Interface mutations in a minibinder against chloramphenicol phosphotransferase

The target is a chloramphenicol phosphotransferase from Alphaproteobacteria. The site is a mostly helical surface of small hydrophobic and charged residues, bordered by loops.

Target sequence: MSVSWRPDVMALVVILNGTTSAGKTSLARAIQEAALRPFLHVQMDDFLNMQPGWLKDHADGFVFLPVEGLTPPEVSVETGPFGKRLMDGMRRSVAAMAEAGLDLIVDDVWMGDGEQQEYRRLLNNHQPVFVGVHSALEVAEAREVARGDRDIGQARWQFSRVHVGAEYDLEVDTSQESPDVLARSLLDRLGL

Starting minibinder, 84 residues: MSRRENLSPEERRREKEKKLRDLEAAIAETREGIADREAKRAEARAAGGRLPGYSAEKNPKELRALREHLEYLLARYREALASD

In silico complex, binder last:
Amino acid sequence: MSVSWRPDVMALVVILNGTTSAGKTSLARAIQEAALRPFLHVQMDDFLNMQPGWLKDHADGFVFLPVEGLTPPEVSVETGPFGKRLMDGMRRSVAAMAEAGLDLIVDDVWMGDGEQQEYRRLLNNHQPVFVGVHSALEVAEAREVARGDRDIGQARWQFSRVHVGAEYDLEVDTSQESPDVLARSLLDRLGL
Amino acid sequence: MSRRENLSPEERRREKEKKLRDLEAAIAETREGIADREAKRAEARAAGGRLPGYSAEKNPKELRALREHLEYLLARYREALASD
Repeated sequence: MSVSWRPDVMALVVILNGTTSAGKTSLARAIQEAALRPFLHVQMDDFLNMQPGWLKDHADGFVFLPVEGLTPPEVSVETGPFGKRLMDGMRRSVAAMAEAGLDLIVDDVWMGDGEQQEYRRLLNNHQPVFVGVHSALEVAEAREVARGDRDIGQARWQFSRVHVGAEYDLEVDTSQESPDVLARSLLDRLGL
Repeated sequence: MSRRENLSPEERRREKEKKLRDLEAAIAETREGIADREAKRAEARAAGGRLPGYSAEKNPKELRALREHLEYLLARYREALASD
């Protein structure tokens, strides 16, 4: 009896990892518009914005700290126990949406806390696709300044950190190609 | 040891060209941000000081940050042009 009496649901979950301001959001939007099937965009920032105001700059949540004596500036992030739980909650929410049969594009920034392995465990019945999103540092910094919604120096601090130990299925560089070109290339690689 | 032992003249030229392209892209991003804020300010002035999405407090601060960043990038570009 090999015939399933209900369809197997295997969601496609595209996980974008890269520094803040590396172009992940523009790439995700371009994928959504070019794909012939719906992808929902899950953003790390949406989960951060769920927090009460008193927790947003608190040792238990996320604390952004200037690194002394550096020019250009760097701003580190320290993640407390609640902040780690919030990010675990985000990744579990991704898994729940995949289980509901939703295809997803996820914006994430990995801090070396085993995030990729957690995605593999949570999505073991689905199709996670890990994408490294890179840019030249100068381009990410220009985007950071132009956005105006980030402490200046976050991209610089993250640049040498967020890709360490990652094992990507695909890597893209947003410095050299438009989001539309990169999105088409990624969809082609995925057979979409 | 000299970095010449690690790079051919052709490799050094390619590295310089890449650095310049990256800086040019960063400069273009920053100039676009400035132009957007200037356009918003001009539009707000034409509308009597009120415009949805415009902040008389934030816009000048953002413009100042972008202009300072542009000067930084232009200095880096000049240094890269003159390198080695």

The binder meets this site with its second and third helices. All complex structures here are predicted, and every effect on binding is computed from their interfaces rather than measured.

Variant 1. Binder Glu29 and Leu66 both change to Trp. Glu29, in helix 2, forms a salt bridge with target Arg143, while Leu66, in helix 3, rests against target Val145 and Ala146. The variant comes out far behind the start in the prediction, with no reliable placement on the target. The indole rings may be too bulky, though their effects cannot be separated. The start remains the running best.

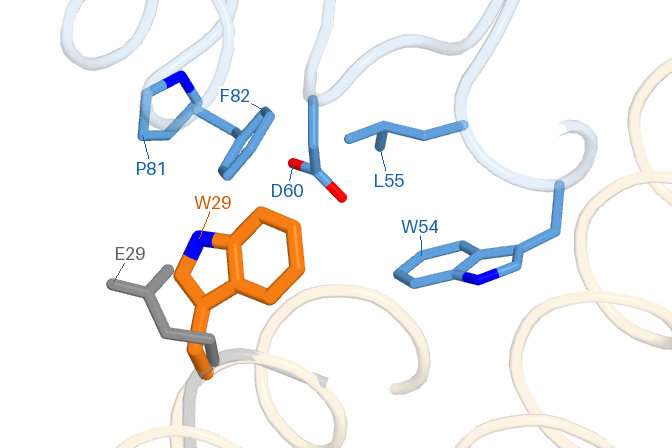
Glu29 to Trp, with the old binder overlaid on the new pose, the old side chain gray, the new orange, and target Trp54, Leu55, Asp60, Pro81 and Phe82 blue. Dashes in these pictures mark polar contacts in a single prediction; the description keeps to bonds found in a majority of the models.

Variant 2. Arg21 to Tyr replaces a helix 2 residue that grazes target Gln176. By the model, this design is less likely to bind. Tyr21 lies against Gln176 and hydrogen-bonds to its backbone, but binder Asp22 loses its own hydrogen bond to that residue, possibly a poor exchange.

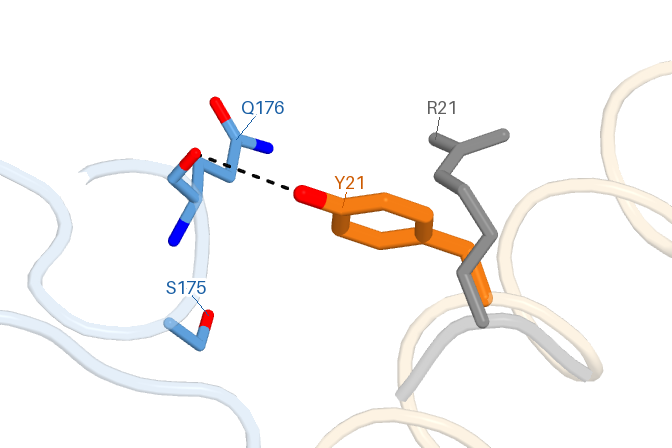
Arg21 to Tyr, with target Ser175 and Gln176.

Variant 3. Leu73 to Val shortens a helix 3 side chain that has no persistent target contact. The prediction puts it ahead, and it becomes the running best. Val73 also lacks a persistent contact in this structure, so the contacts leave the gain unexplained.

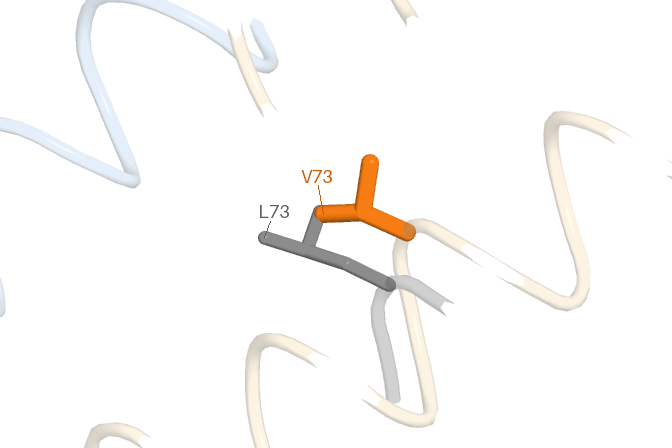
Leu73 to Val, with no target residue near enough to draw.

Variant 4. Glu29 to Asp shortens the partner of target Arg143, and Ala65 to Tyr enlarges a helix 3 residue that skims target Val145 and Ile152. The model finds binding far less likely and settles on no dependable pose. Lost reach at position 29, crowding at 65, or both could be responsible.

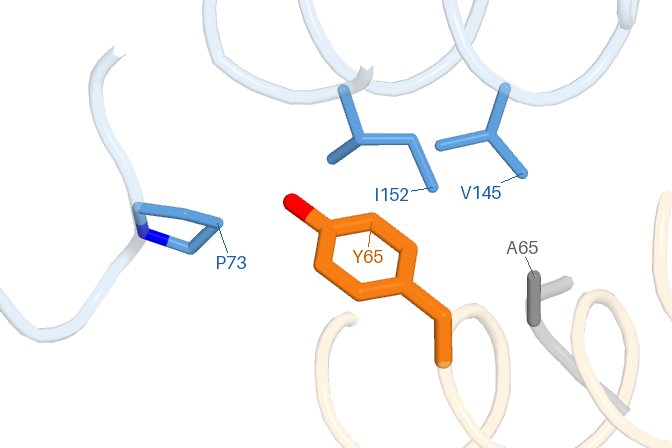
Ala65 to Tyr, with target Pro73, Val145 and Ile152.

Variant 5. Arg21 to Leu, at the edge of target Gln176, is combined with Glu29 to Asp, at the salt bridge to target Arg143. This pair falls far behind in the prediction. Leu21 still grazes Gln176, while Asp29 loses the bridge and only brushes target Val139. Aspartate is probably too short to reach Arg143, although Leu21 may share the cost.

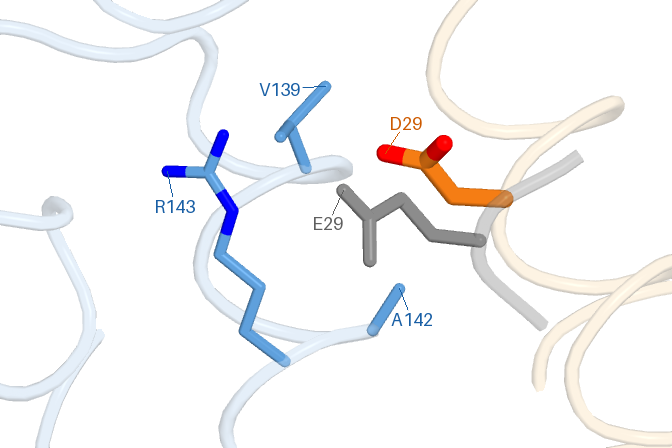
Glu29 to Asp, with target Val139, Ala142 and Arg143.

Variant 6. Arg21 to Glu reverses the charge of a residue in marginal contact with target Gln176. Binding becomes far less likely, by the model, and no reliable pose emerges. So light a contact hardly explains this, but another acid beside binder Asp22 may be unfavorable near target Asp173.

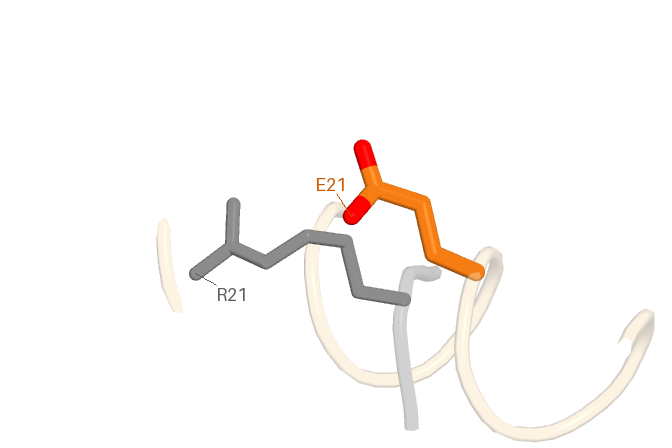
Arg21 to Glu, with the old binder overlaid on the new pose and no target residue near enough to draw.

Variant 7. Glu62 to Thr alters a helix 3 residue that just reaches target Gly148. It comes out ahead in the prediction and joins Val73 in the running best. Thr62 sits against target Ala146, and binder Glu29 gains packing with target Ala142 and Arg143. A compact, uncharged side chain probably suits the alanine methyl group better than a carboxylate does.

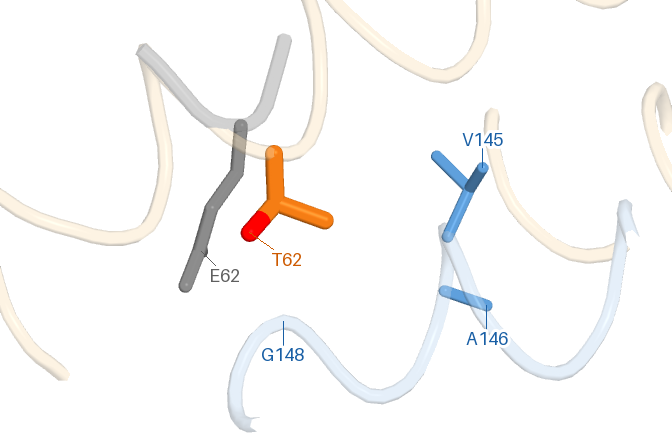
Glu62 to Thr, with target Val145, Ala146 and Gly148.

Variant 8. Arg37 to Tyr accompanies His69 to Trp. Arg37, in helix 2, hydrogen-bonds to the backbone of target Ala146; His69, in helix 3, bonds to the backbone of target Glu138 and lies against Glu141 and Ala142. The model rates the pair less likely to bind. Tyr37 keeps its backbone bond, whereas Trp69 loses its own while extending to target Val145. Binder Tyr72 also loses a hydrogen bond to target Arg156, and binder Arg76 a salt bridge to Glu138. The added packing apparently fails to repay these polar losses.

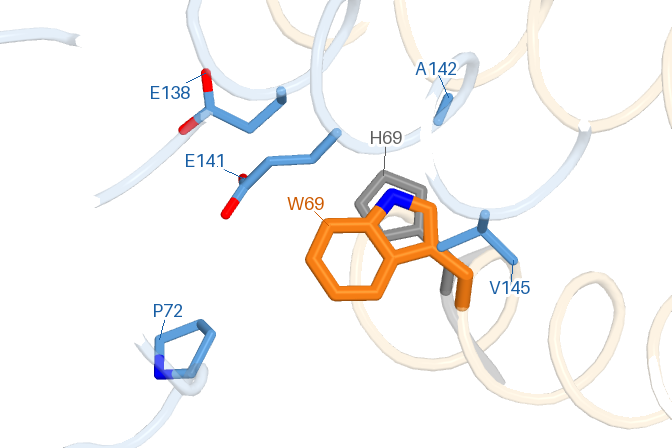
His69 to Trp, with target Pro72, Glu138, Glu141, Ala142 and Val145.

Variant 9. Arg37 to Tyr is made alone, at the hydrogen bond to the backbone of target Ala146. The prediction is about level with the running best, which keeps Arg37. Tyrosine preserves the bond, suggesting that either donor serves and that Trp69 accounts for most of the preceding decline.

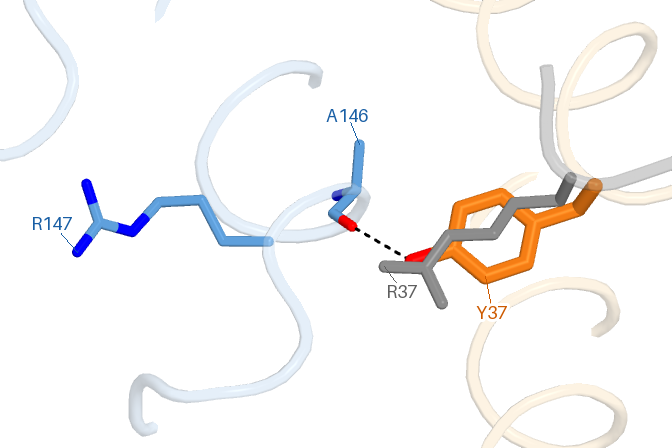
Arg37 to Tyr, with target Ala146 and Arg147.

Variant 10. Asp22 to Val makes a helix 2 residue lying against target Ala136 hydrophobic. The design lands far behind in the prediction and cannot be placed with confidence. Valine offers no hydrogen bond to the nearby target loop, and its β-branching is unfavorable in helices; either may contribute.

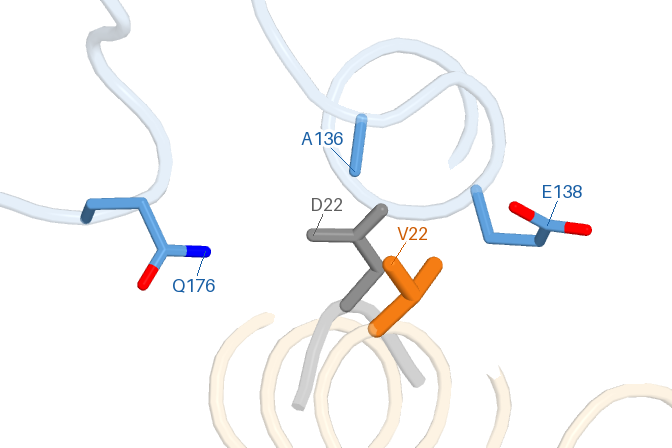
Asp22 to Val, with target Ala136, Glu138 and Gln176.

Variant 11. Ala65 to Gly removes a methyl group that lightly contacts target Val145 and Ile152. By the model, binding is about equally likely, and Ala65 stays. Gly65 still skims Val145, so the methyl seems to add little.

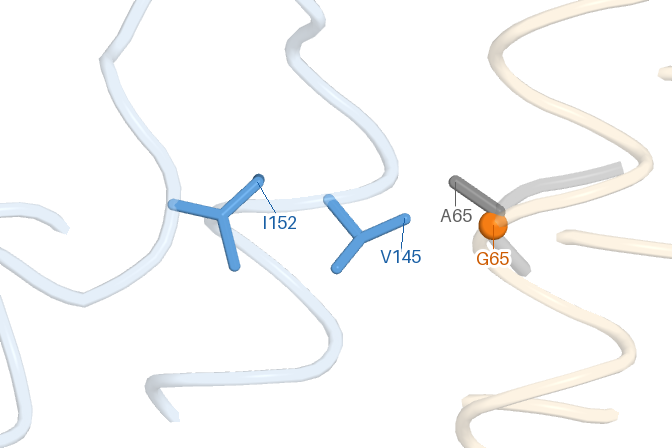
Ala65 to Gly, with target Val145 and Ile152.

Variant 12. Ala26 to Leu enlarges a helix 2 residue nestled against target Glu138 and Val139. This variant is far less likely to bind, by the model, and has no well-defined pose. The helices probably approach too closely here to admit leucine.

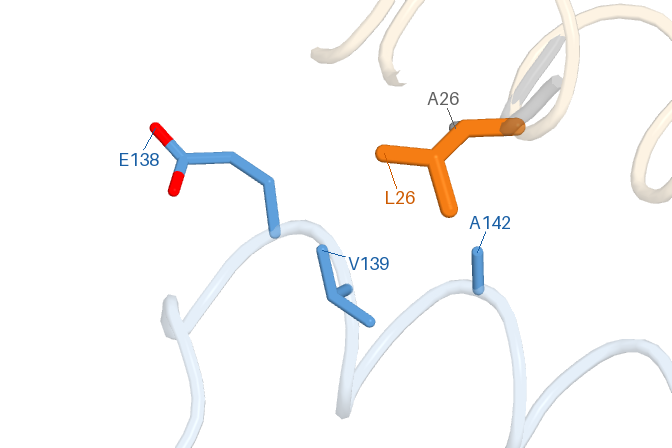
Ala26 to Leu, with the old binder overlaid on the new pose, beside target Glu138, Val139 and Ala142.

Variant 13. Lys19 to Arg in helix 2 and Pro60 to Ala in helix 3 change residues without lasting target contacts. Together they come out ahead in the prediction, and both enter the running best. Arg19 forms a salt bridge with target Glu138, and binder Lys18 gains one with target Asp173. Binder Arg76 gives up its bridge to Glu138 but also its proximity to the like-charged target Arg156. Better charge pairing may explain the gain, and alanine may steady helix 3, but neither mutation is tested alone.

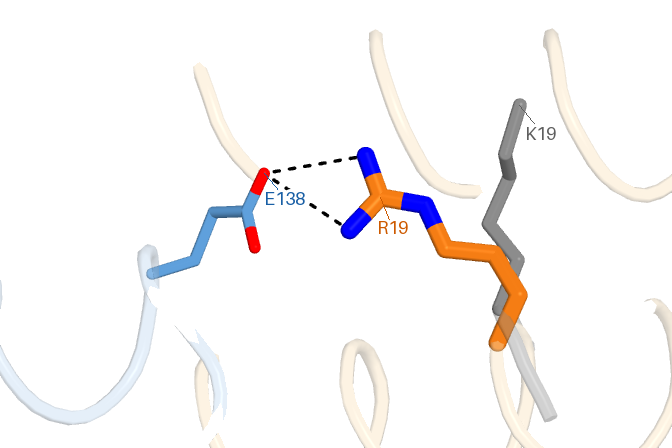
Lys19 to Arg, with target Glu138.

Variant 14. Glu29 to Gln neutralizes a residue that lies against target Ala142 and Arg143 and forms a salt bridge with the latter. The prediction is essentially unchanged, and Glu29 is retained. Gln29 packs against Arg143 and hydrogen-bonds to it, suggesting that length and polarity matter more than charge.

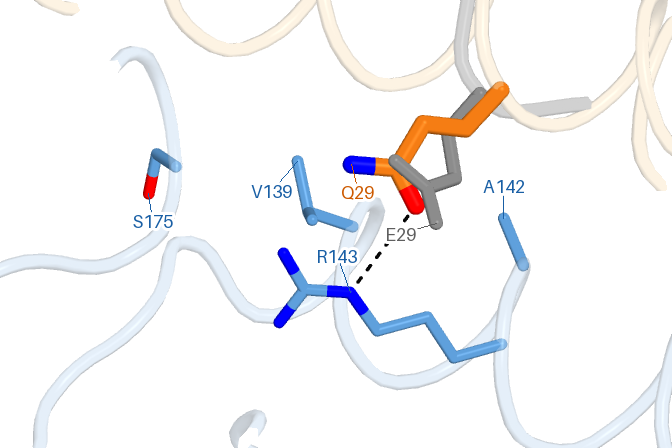
Glu29 to Gln, with target Val139, Ala142, Arg143 and Ser175.

Variant 15. Thr62 to Val exchanges a hydroxyl for a methyl in the residue resting on target Ala146. The two designs roughly tie in the prediction, so Thr62 stays. Valine makes the same contact, which implies that compact shape counts here and the hydroxyl is dispensable.

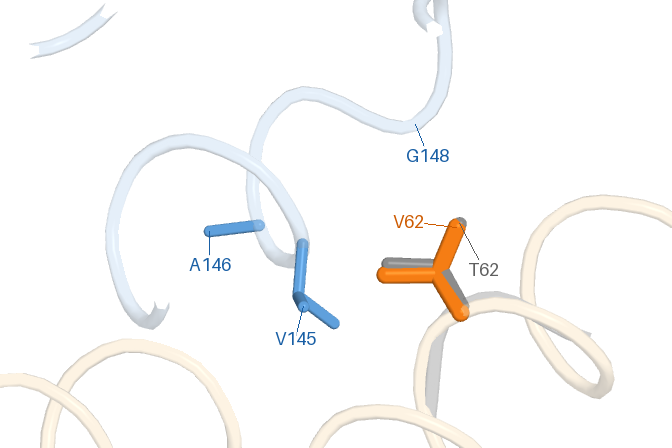
Thr62 to Val, with target Val145, Ala146 and Gly148.

Variant 16. Thr30 to Trp enlarges a helix 2 residue in slight contact with target Ala142. The model makes binding far less likely. Trp30 covers target Glu141, Ala142 and Val145, but binder Glu29 loses its packing with target Ala142 and Arg143, and binder Thr62 leaves target Ala146. The ring probably wedges the surfaces apart.

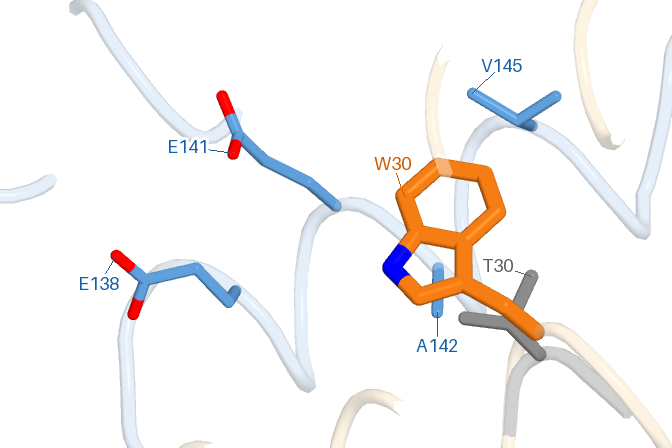
Thr30 to Trp, with target Glu138, Glu141, Ala142 and Val145.

Variant 17. Asp22 to Tyr is paired with Thr30 to His. Asp22 contacts target Ala136 and hydrogen-bonds to Gln176, close to the like-charged Asp173, while Thr30 brushes target Ala142. The pair finishes far behind in the prediction. Tyr22 meets Ala136 and Gln176 and bonds to Asp173, and His30 rests on Ala142. However, binder Lys18 loses its bridge to Asp173, binder Arg21 loses its backbone hydrogen bond to Gln176, and binder His69 shifts its hydrogen bond from target Glu138 to Glu141. Either larger residue could be displacing its neighbors.

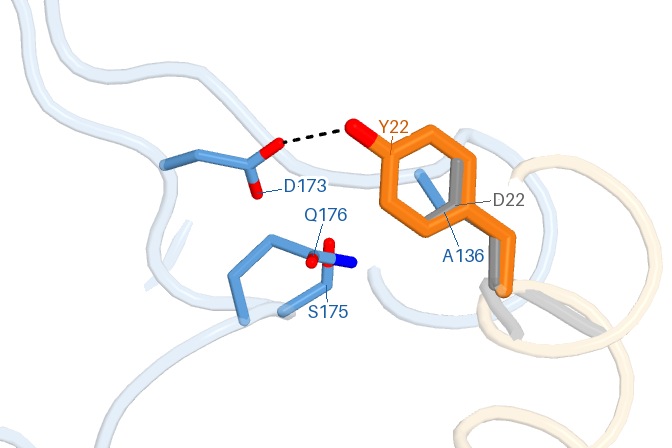
Asp22 to Tyr, with target Ala136, Asp173, Ser175 and Gln176.

Variant 18. Asp22 to Thr removes the charge near target Asp173 from the residue contacting target Ala136 and Gln176. It comes out behind in the prediction. Thr22 keeps the Ala136 contact but not the bond to Gln176, and the links from binder Lys18 and Arg21 to that loop also disappear. Aspartate appears to support this polar network despite the nearby like charge.

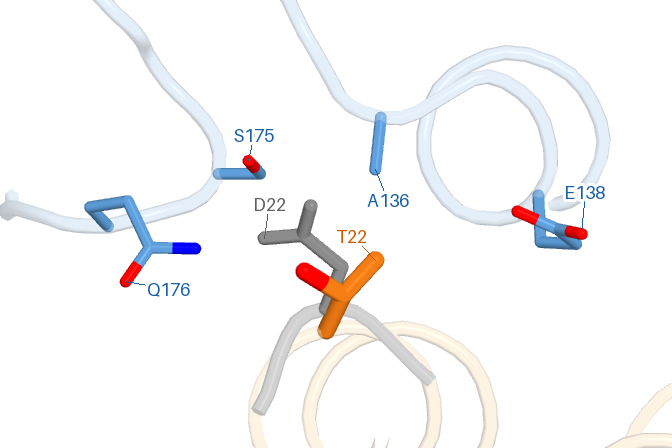
Asp22 to Thr, with target Ala136, Glu138, Ser175 and Gln176.

The best design overall is variant 13, carrying Lys19 to Arg, Pro60 to Ala, Glu62 to Thr and Leu73 to Val. It is far more likely to bind than the start, by the model, and its interface is confidently predicted.

Final sequence: MSRRENLSPEERRREKEKRLRDLEAAIAETREGIADREAKRAEARAAGGRLPGYSAEKNAKTLRALREHLEYVLARYREALASD

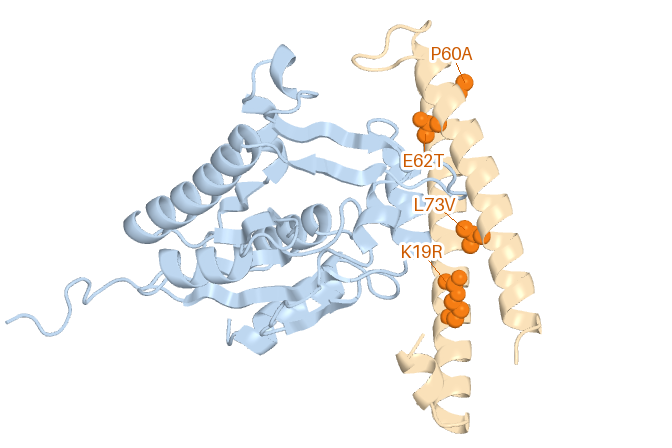
The final complex, with the target pale blue, the binder pale orange and side chains that differ from the start as orange spheres.

The predictions favor close packing along the target helix from Glu138 to Ala146. On the binder, this means a small Ala26, a compact Thr or Val at 62, and hydrophobic Leu23, Leu66 and Val73, the last touching Glu138 in the final model. Around these, they favor a long polar Glu or Gln at 29 for target Arg143, a donor such as Arg or Tyr at 37 for the target backbone, and the hydrogen bonds of binder His69 and Tyr72. Binder Lys18 and Arg19 pair with target Asp173 and Glu138, and aspartate is preferred at 22, beside target Gln176. The predictions disfavor bulk at binder positions 26 and 30, Tyr or Glu in place of Arg21, and, less certainly, tryptophan at 69 or a shortened side chain at 29.